# A helical minibinder against an HPt domain

## The target and its site

The target is a histidine phosphotransfer (HPt) domain-containing protein from Eubacteriales. Its site comprises a short loop and the surrounding helices, which an 83-residue minibinder approaches with its first two helices.

Target sequence: MDSQIKAGLMAAGVDVDEALERFMGSEAMLSRFLKKFPADQGFAALTAALEAGDHEGAVNAAHTLKGLCGNLSIKPLFTGFDRQVALMRAGDWDGAAAMMPQLTEDYNRALEAILTLD

Starting binder: SAPSEFVERIIEGIKKKKSYEDALKMLEKAKGLIIAMVKTLDKEEREELLEQIKRALKEAKEEGNDIAADIIEKFIDIFKEGE

Folding the sequences together gives this model.
């Protein structure tokens, strides 16, 4: 992996070393999965579900995003979605919605760094 | 292929572990990624990778490596969960 690309991913919150360990040292597999992140529709689905009051859809989207970000070691997003799911399951929908500005900022930062892989 | 290389790395890691617990922990750490990878594959790719894993199972049994054989069977189960 290009050292400038690795540094950019790490600055955006991707723990590249942890992710590589999970991918058994396969940079090719890590890159393959990172390149699929921009096409993932989960964040758009989460946003739409919260705006529509679709609580089941929102918890499903957030939980799926937590798993995705955990697999890729995108730590700010993993932590954020983990917390958001906990709020949703506790019935704190206002708290879950209040997290969206920060999650959006973290998501866009990760997305921008990942797009440099192309 | 990147999926084939990943599968081979998992198999090699399983065979190198000296304890059942360490081999199981390694496989469980990769479980989510195995399932995610399988969902990205077409039918021919799935069949080829599954055959690669089954060949490794046969080798482990022939070598008398009971730990590896048992953990590779669990790897097959996880692979099928992703189908």
């Amino acid at each position: 992996m290009d050292s400038q690309i690795k540094a950019g991913l790490m600055a955006a919150g991707v723990d590249v070393d942890e992710a590589l360990e999970r991918f058994m040292g396969s940079e090719a597999m890590l890159s393959r999965f990172l390149k699929k992140f921009p096409a993932d529709q989960g964040f758009a689905a989460l946003t739409a579900a919260l705006e529509a009051g679709d609580h089941e859809g929102a918890v499903n989207a957030a939980h799926t995003l937590k798993g995705l970000c955990g697999n890729l070691s995108i730590k700010p997003l993993f932590t954020g979605f983990d917390r958001q799911v906990a709020l949703m399951r506790a019935g704190d929908w206002d708290g879950a919605a209040a997290m969206m500005p920060q999650l959006t900022e973290d998501y866009n930062r990760a997305l921008e760094a990942i797009l440099t892989l192309d | 292929s990147a999926p084939s290389e990943f599968v081979e790395r998992i198999i090699e890691g399983i065979k190198k572990k000296k304890s059942y617990e360490d081999a199981l922990k390694m496989l469980e750490k990769a479980k989510g990624l195995i399932i995610a990878m399988v969902k990205t594959l077409d039918k021919e790719e799935r069949e080829e990778l599954l055959e690669q894993i089954k060949r490794a199972l046969k080798e482990a049994k022939e070598e008398g490596n009971d730990i590896a054989a048992d953990i590779i069977e669990k790897f097959i189960d996880i692979f099928k969960e992703g189908e």

On the target, Phe23, Met24, Met29 and Phe33 offer nonpolar surface, alongside polar residues such as Glu21, Arg22, Ser26 and Asn71. All structures and effects on binding described here come from computation, not experiment. Each design is made from, and compared with, the best so far, called the reference.

## Helix 1 and the target loop

With glutamine in place of binder Phe6 and alanine in place of Arg9, predicted recognition of the target is far poorer than in the starting design. In that reference, Phe6 rests against the target's Phe23, Met24 and Met29, while Arg9 lies along Met24 and Ser26 and hydrogen-bonds to the Met24 backbone. The variant has no reliable pose, and the two mutations cannot be judged separately.

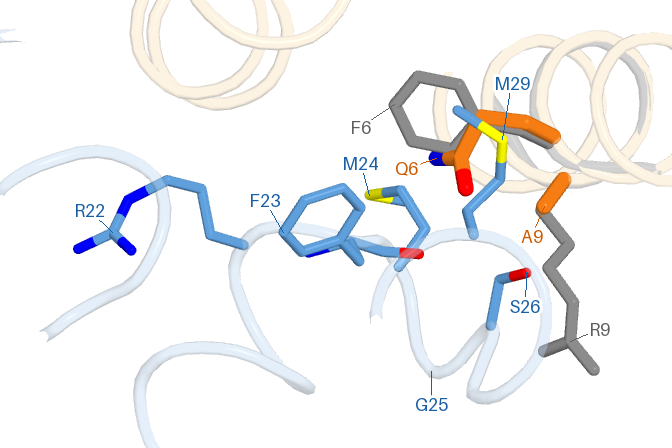
Glutamine and alanine in place of binder Phe6 and Arg9, overlaid on the reference pose near target Phe23, Met24, Ser26 and Met29, with old side chains gray, new ones orange and target residues blue. In every panel, a dashed line is a polar contact in that particular model; the text counts only contacts that most of the models share.

With histidine alone in place of binder Phe6, the complex is predicted to form far less readily. No dependable pose emerges. Histidine keeps a flat ring, but a smaller and more polar one, which probably suits the target's phenylalanine and methionines poorly.

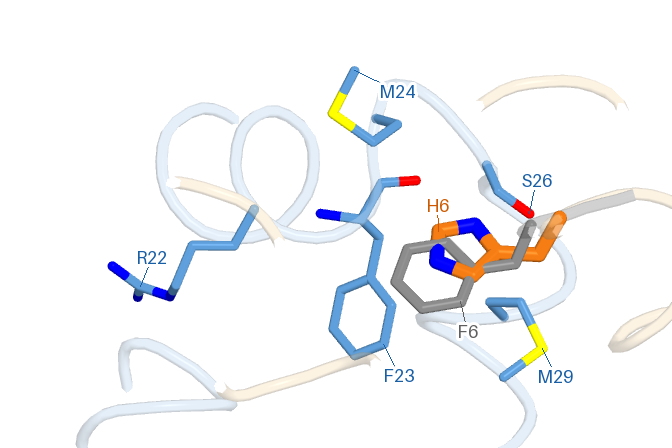
Histidine in place of binder Phe6, near target Phe23, Met24 and Met29.

In terms of predicted binding, alanine in place of Glu5 makes the binder far inferior to the reference. The glutamate hydrogen-bonds to target Ser26, which a methyl group cannot do. The variant's placement is too uncertain to show whether that loss is the cause, and the starting design remains the reference.

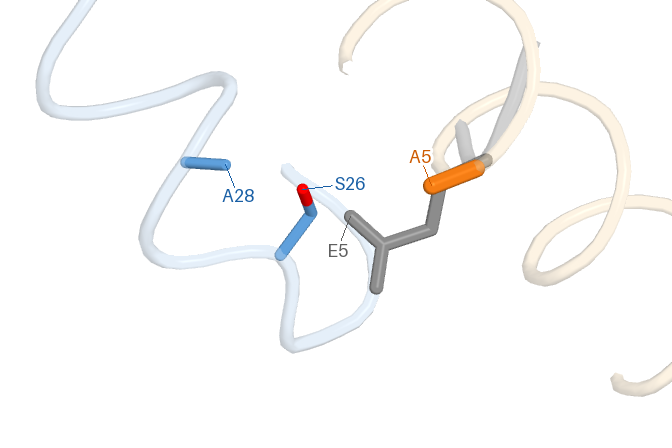
Alanine in place of binder Glu5, near target Ser26 and Ala28.

## The binder's N-terminus and the neighboring interface

With isoleucine in place of binder Ala2 and serine in place of Ala30, computed recognition improves, giving a new reference. Ile2 covers the same target residues as alanine, Ala28 and Met29, with more nonpolar surface. Ser30 hydrogen-bonds to the backbone of target Arg22, where alanine had no steady contact. Either could account for the gain.

Elsewhere, binder Leu33 trades target Asn71 for Phe33, and binder Pro3 leaves target Met29. The bond from binder Glu5 to target Ser26 also disappears, so it is evidently dispensable here.

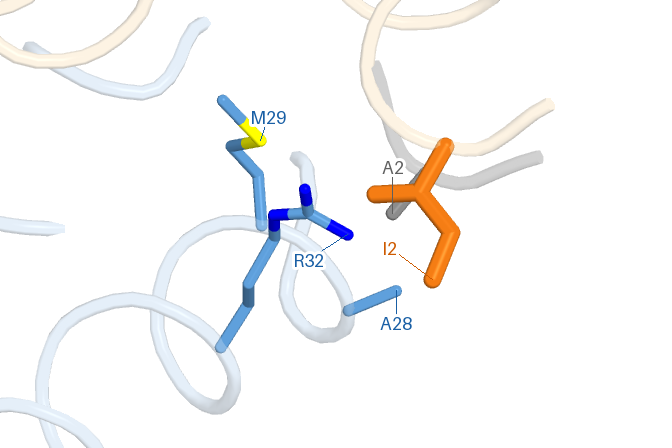
Isoleucine in place of binder Ala2, near target Ala28, Met29 and Arg32.

With asparagine in place of binder Phe6 and arginine in place of Ala36, the complex is expected to form far less readily. No credible pose is found. Both mutations put polar groups where nonpolar ones met the target, at the patch around Phe23 and at Phe33 respectively, so either may be responsible.

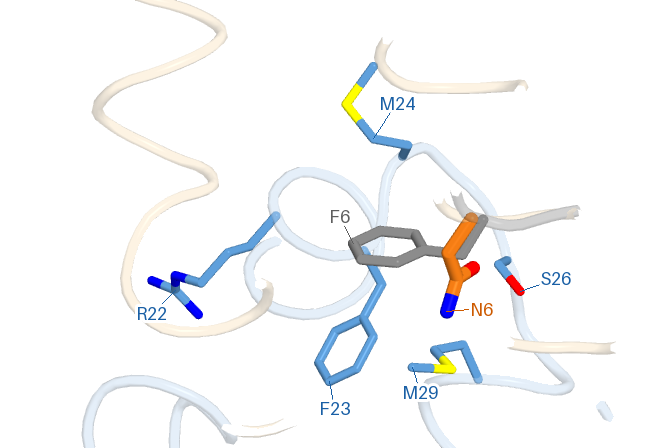
Asparagine in place of binder Phe6, overlaid on the reference pose near target Phe23, Met24 and Met29.

For modelled binding, leucine in place of Ile2 makes the binder superior, and this design becomes the reference. Both isomers contact target Ala28 and Met29. Binder Leu33 returns to target Asn71, while it and Ala36 lose target Phe33. These shifts do not explain the gain, though leucine's greater preference for helices may help.

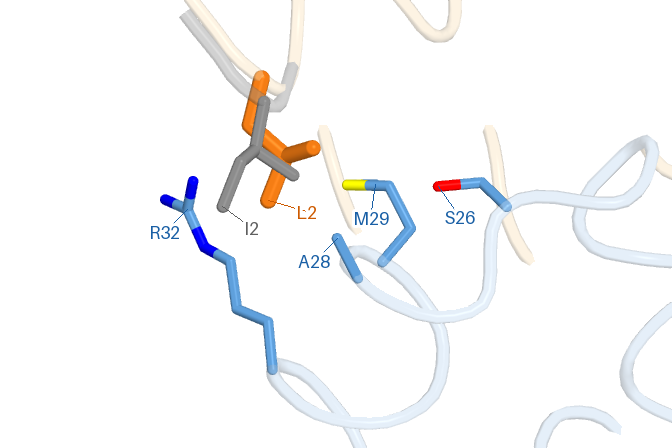
Leucine in place of binder Ile2, near target Ala28 and Met29.

When histidine in place of binder Phe6 is tested in this new background, predicted recognition is far poorer. The pose is again unresolved, suggesting that the mutations gathered so far cannot compensate for a polar ring against target Phe23, Met24 and Met29.

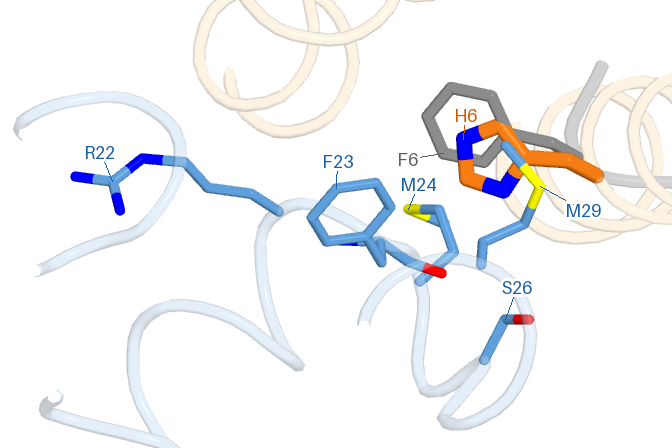
Histidine in place of binder Phe6, beside target Phe23, Met24 and Met29.

With valine in place of binder Leu2 and methionine in place of Phe6, the complex is computed to form far less readily. It has no trustworthy pose, although both side chains remain hydrophobic. Valine's shorter reach toward target Ala28 and Met29, or the loss of a rigid ring against Phe23, could each be the cause.

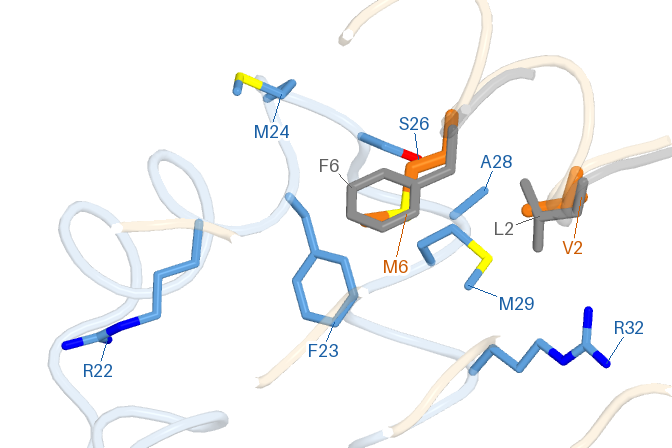
Valine and methionine in place of binder Leu2 and Phe6, near target Phe23, Met24, Ala28 and Met29.

In predicted binding, asparagine in place of Leu2 leaves the binder far inferior. Asn2 still meets target Met29 but loses Ala28, and binder Ala36 regains target Phe33. Because asparagine resembles leucine in size, the result suggests that this position needs nonpolar character. Leu2 stays.

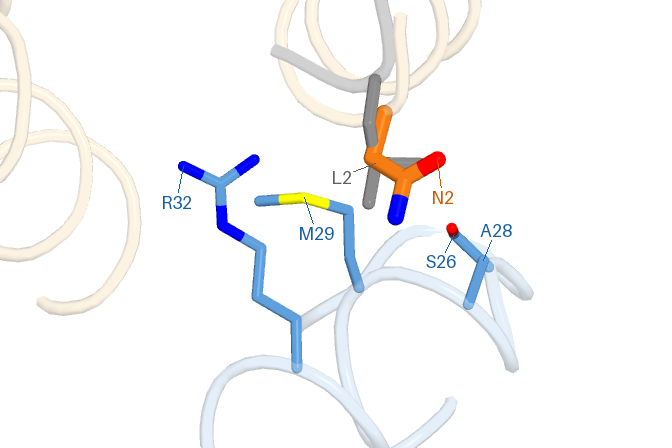
Asparagine in place of binder Leu2, near target Ala28 and Met29.

## The two helices around target Phe23 and Met29

With isoleucine in place of binder Leu33, predicted recognition is greatly improved, and the mutation is carried forward. Residue 33, in helix 2, keeps its target partners Arg22, Phe23 and Asn71, while binder Ala36 recovers target Phe33. That recovery alone hardly explains so large a gain. Branching at the beta carbon, close to the backbone, may fit this surface more snugly.

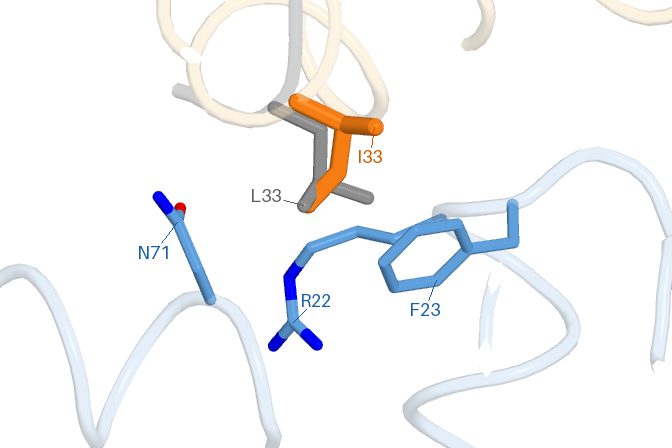
Isoleucine in place of binder Leu33, near target Arg22, Phe23 and Asn71.

With isoleucine in place of binder Phe6, the complex is expected to form far less readily. The variant cannot be placed with confidence. Hydrophobicity alone therefore seems insufficient against target Phe23, Met24 and Met29, which a broad aromatic face probably covers better.

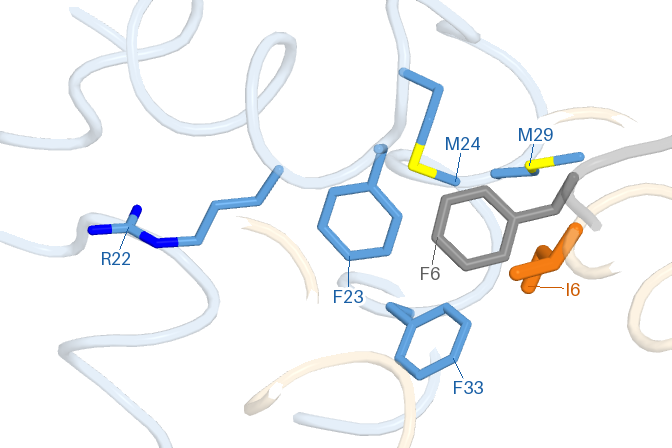
Isoleucine in place of binder Phe6, near target Phe23, Met24 and Met29.

In terms of computed binding, tryptophan in place of Met37 makes the binder far inferior. Methionine contacts target Met29, and tryptophan reaches Phe33 as well, but binder Arg9 no longer lies against target Met24. The bulky, rigid indole may disturb the seating of the helices despite its extra contact. Met37 is retained.

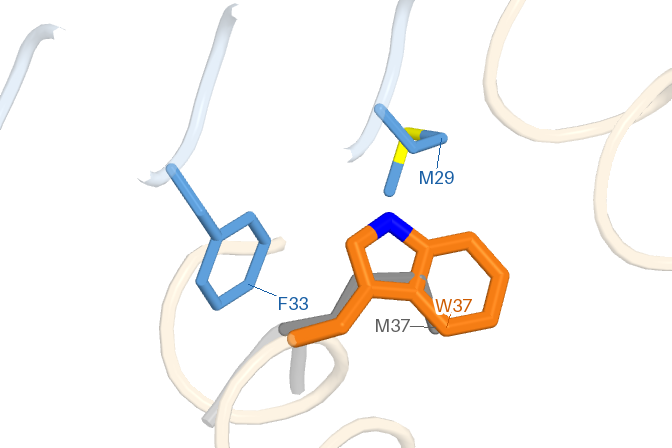
Tryptophan in place of binder Met37, near target Met29 and Phe33.

With aspartate in place of binder Glu5, threonine in place of Ile10 and valine in place of Ile33, modelled recognition improves, and all three enter the reference. Asp5 grazes target Ser26, where glutamate had no steady contact by this stage. Thr10 settles against target Met24, which isoleucine only brushed, and Val33 keeps target Arg22, Phe23 and Asn71.

Binder Lys29 also gains a backbone hydrogen bond to target Arg22, and binder Ser30 now rests against that residue. Smaller side chains may let the helices sit closer, but no single mutation can be credited.

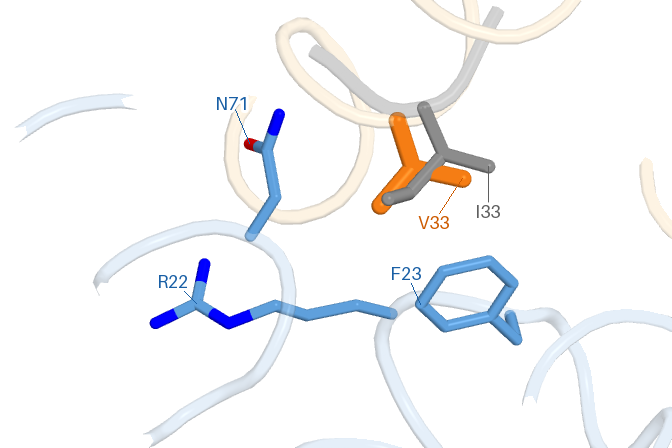
Valine in place of binder Ile33, near target Arg22, Phe23 and Asn71.

## Contacts along target Glu21 to Ser26

With isoleucine in place of binder Arg9, the complex is predicted to form less readily. Isoleucine still touches target Met24 but loses Ser26 and the hydrogen bond to the Met24 backbone, and binder Lys29 no longer leans on target Arg22. The loop appears to favor a long side chain that ends in a hydrogen-bond donor.

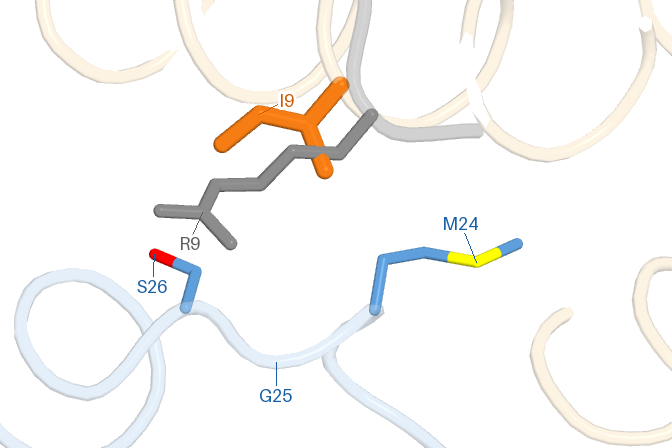
Isoleucine in place of binder Arg9, near target Met24, Gly25 and Ser26.

For expected binding, glutamine in place of Asp5, serine in place of Arg9 and isoleucine in place of Ala36 together make the binder inferior. Gln5 has no steady partner, and Ser9 only skims target Met24, without arginine's hydrogen bond. Ile36 keeps target Phe33, which binder Thr40 now also meets, but the backbone of binder Gly32 loses its bond to target Asn71. Removing Arg9 plausibly contributes, though its share is not isolated.

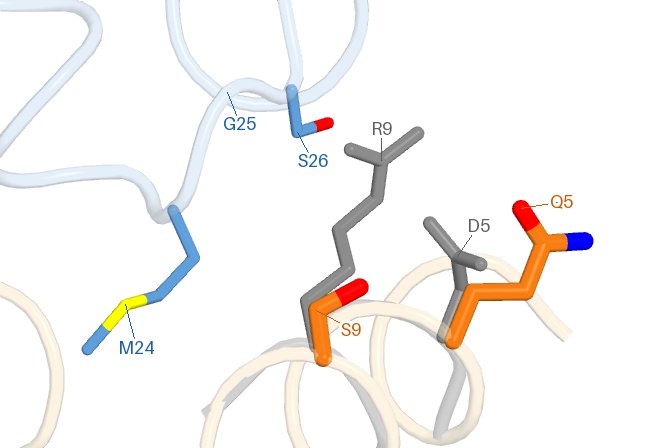
Serine and glutamine in place of binder Arg9 and Asp5, near target Met24, Gly25 and Ser26.

With tryptophan in place of binder Phe6, predicted recognition is poorer than in the reference. The indole keeps target Phe23, Met24 and Met29 and adds a hydrogen bond to the Phe23 backbone, so the contacts do not explain the decline. A large aromatic ring seems to preserve the pose, with phenylalanine perhaps the closer fit.

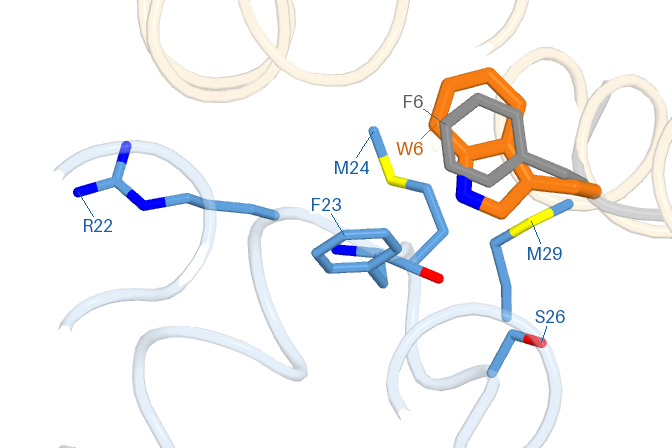
Tryptophan in place of binder Phe6, near target Phe23, Met24 and Met29.

With glutamine in place of binder Ser30, the complex is computed to form less readily. The hydrogen bond to the backbone of target Arg22 survives, but the longer side chain lies against Met24 instead of Arg22. Binder Thr10 loses target Met24 and binder Lys29 its packing against target Arg22, which suggests crowding.

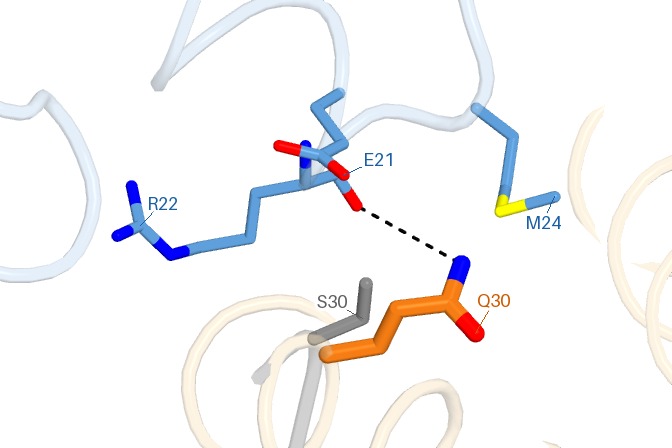
Glutamine in place of binder Ser30, near target Glu21, Arg22 and Met24.

In terms of predicted binding, arginine in place of Lys29 leaves the binder about on par with the reference, which is kept. Arginine preserves the salt bridge to target Glu21 and packs against that residue, while giving up lysine's contacts with target Arg22. Either positive side chain appears to serve.

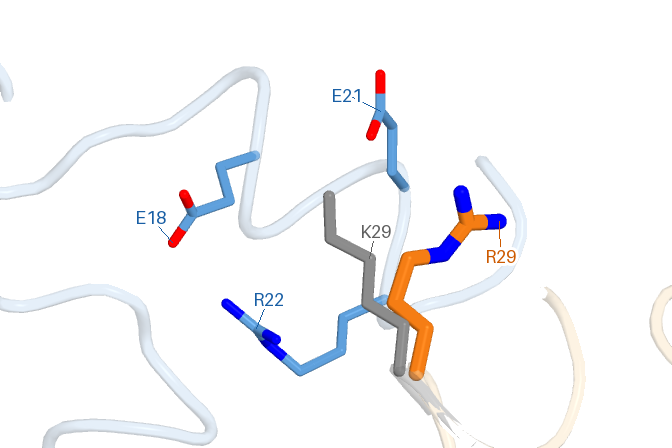
Arginine in place of binder Lys29, near target Glu18, Glu21 and Arg22.

## The interface as a whole

The best design carries Leu2, Asp5, Thr10, Ser30 and Val33. It has a confidently modelled interface and is predicted to bind far better than the starting design.

Final binder: SLPSDFVERTIEGIKKKKSYEDALKMLEKSKGVIIAMVKTLDKEEREELLEQIKRALKEAKEEGNDIAADIIEKFIDIFKEGE

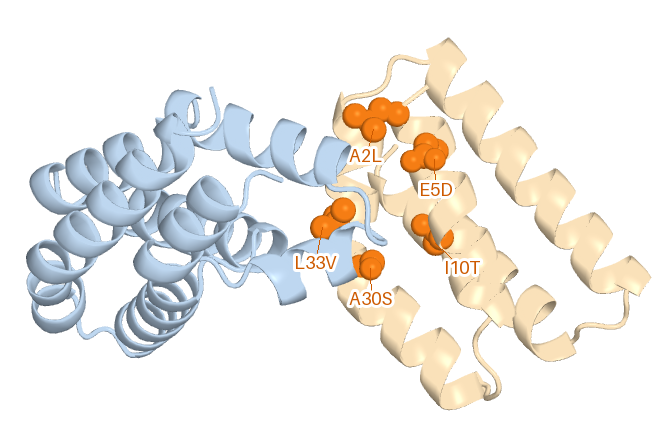
The final complex, with the target pale blue, the binder pale orange and side chains that differ from the start shown as orange spheres.

On binder helix 1, the predictions favor phenylalanine at position 6, against target Phe23, Met24 and Met29, over every replacement tried. They favor leucine at position 2, over target Ala28, Met29 and Arg32, and arginine at position 9, bonded to the backbone of target Met24.

On helix 2, they favor a beta-branched hydrophobic residue at position 33, against target Arg22, Phe23 and Asn71, and methionine at position 37, against target Met29. Position 30 suits a small hydrogen-bond donor for the backbone of target Arg22, and position 29 a positive charge facing target Glu21. Binder Thr10, Met26, Gly32 and Ala36 complete the interface, although their individual contributions are untested.

The predictions disfavor polar side chains at binder positions 2 and 6, loss of the ring at 6, shorter side chains at 9, and added bulk at 6, 30 or 37, even when it brings a new contact. Alanine at position 5 also warrants caution, although no steady hydrogen bond seems to be needed there.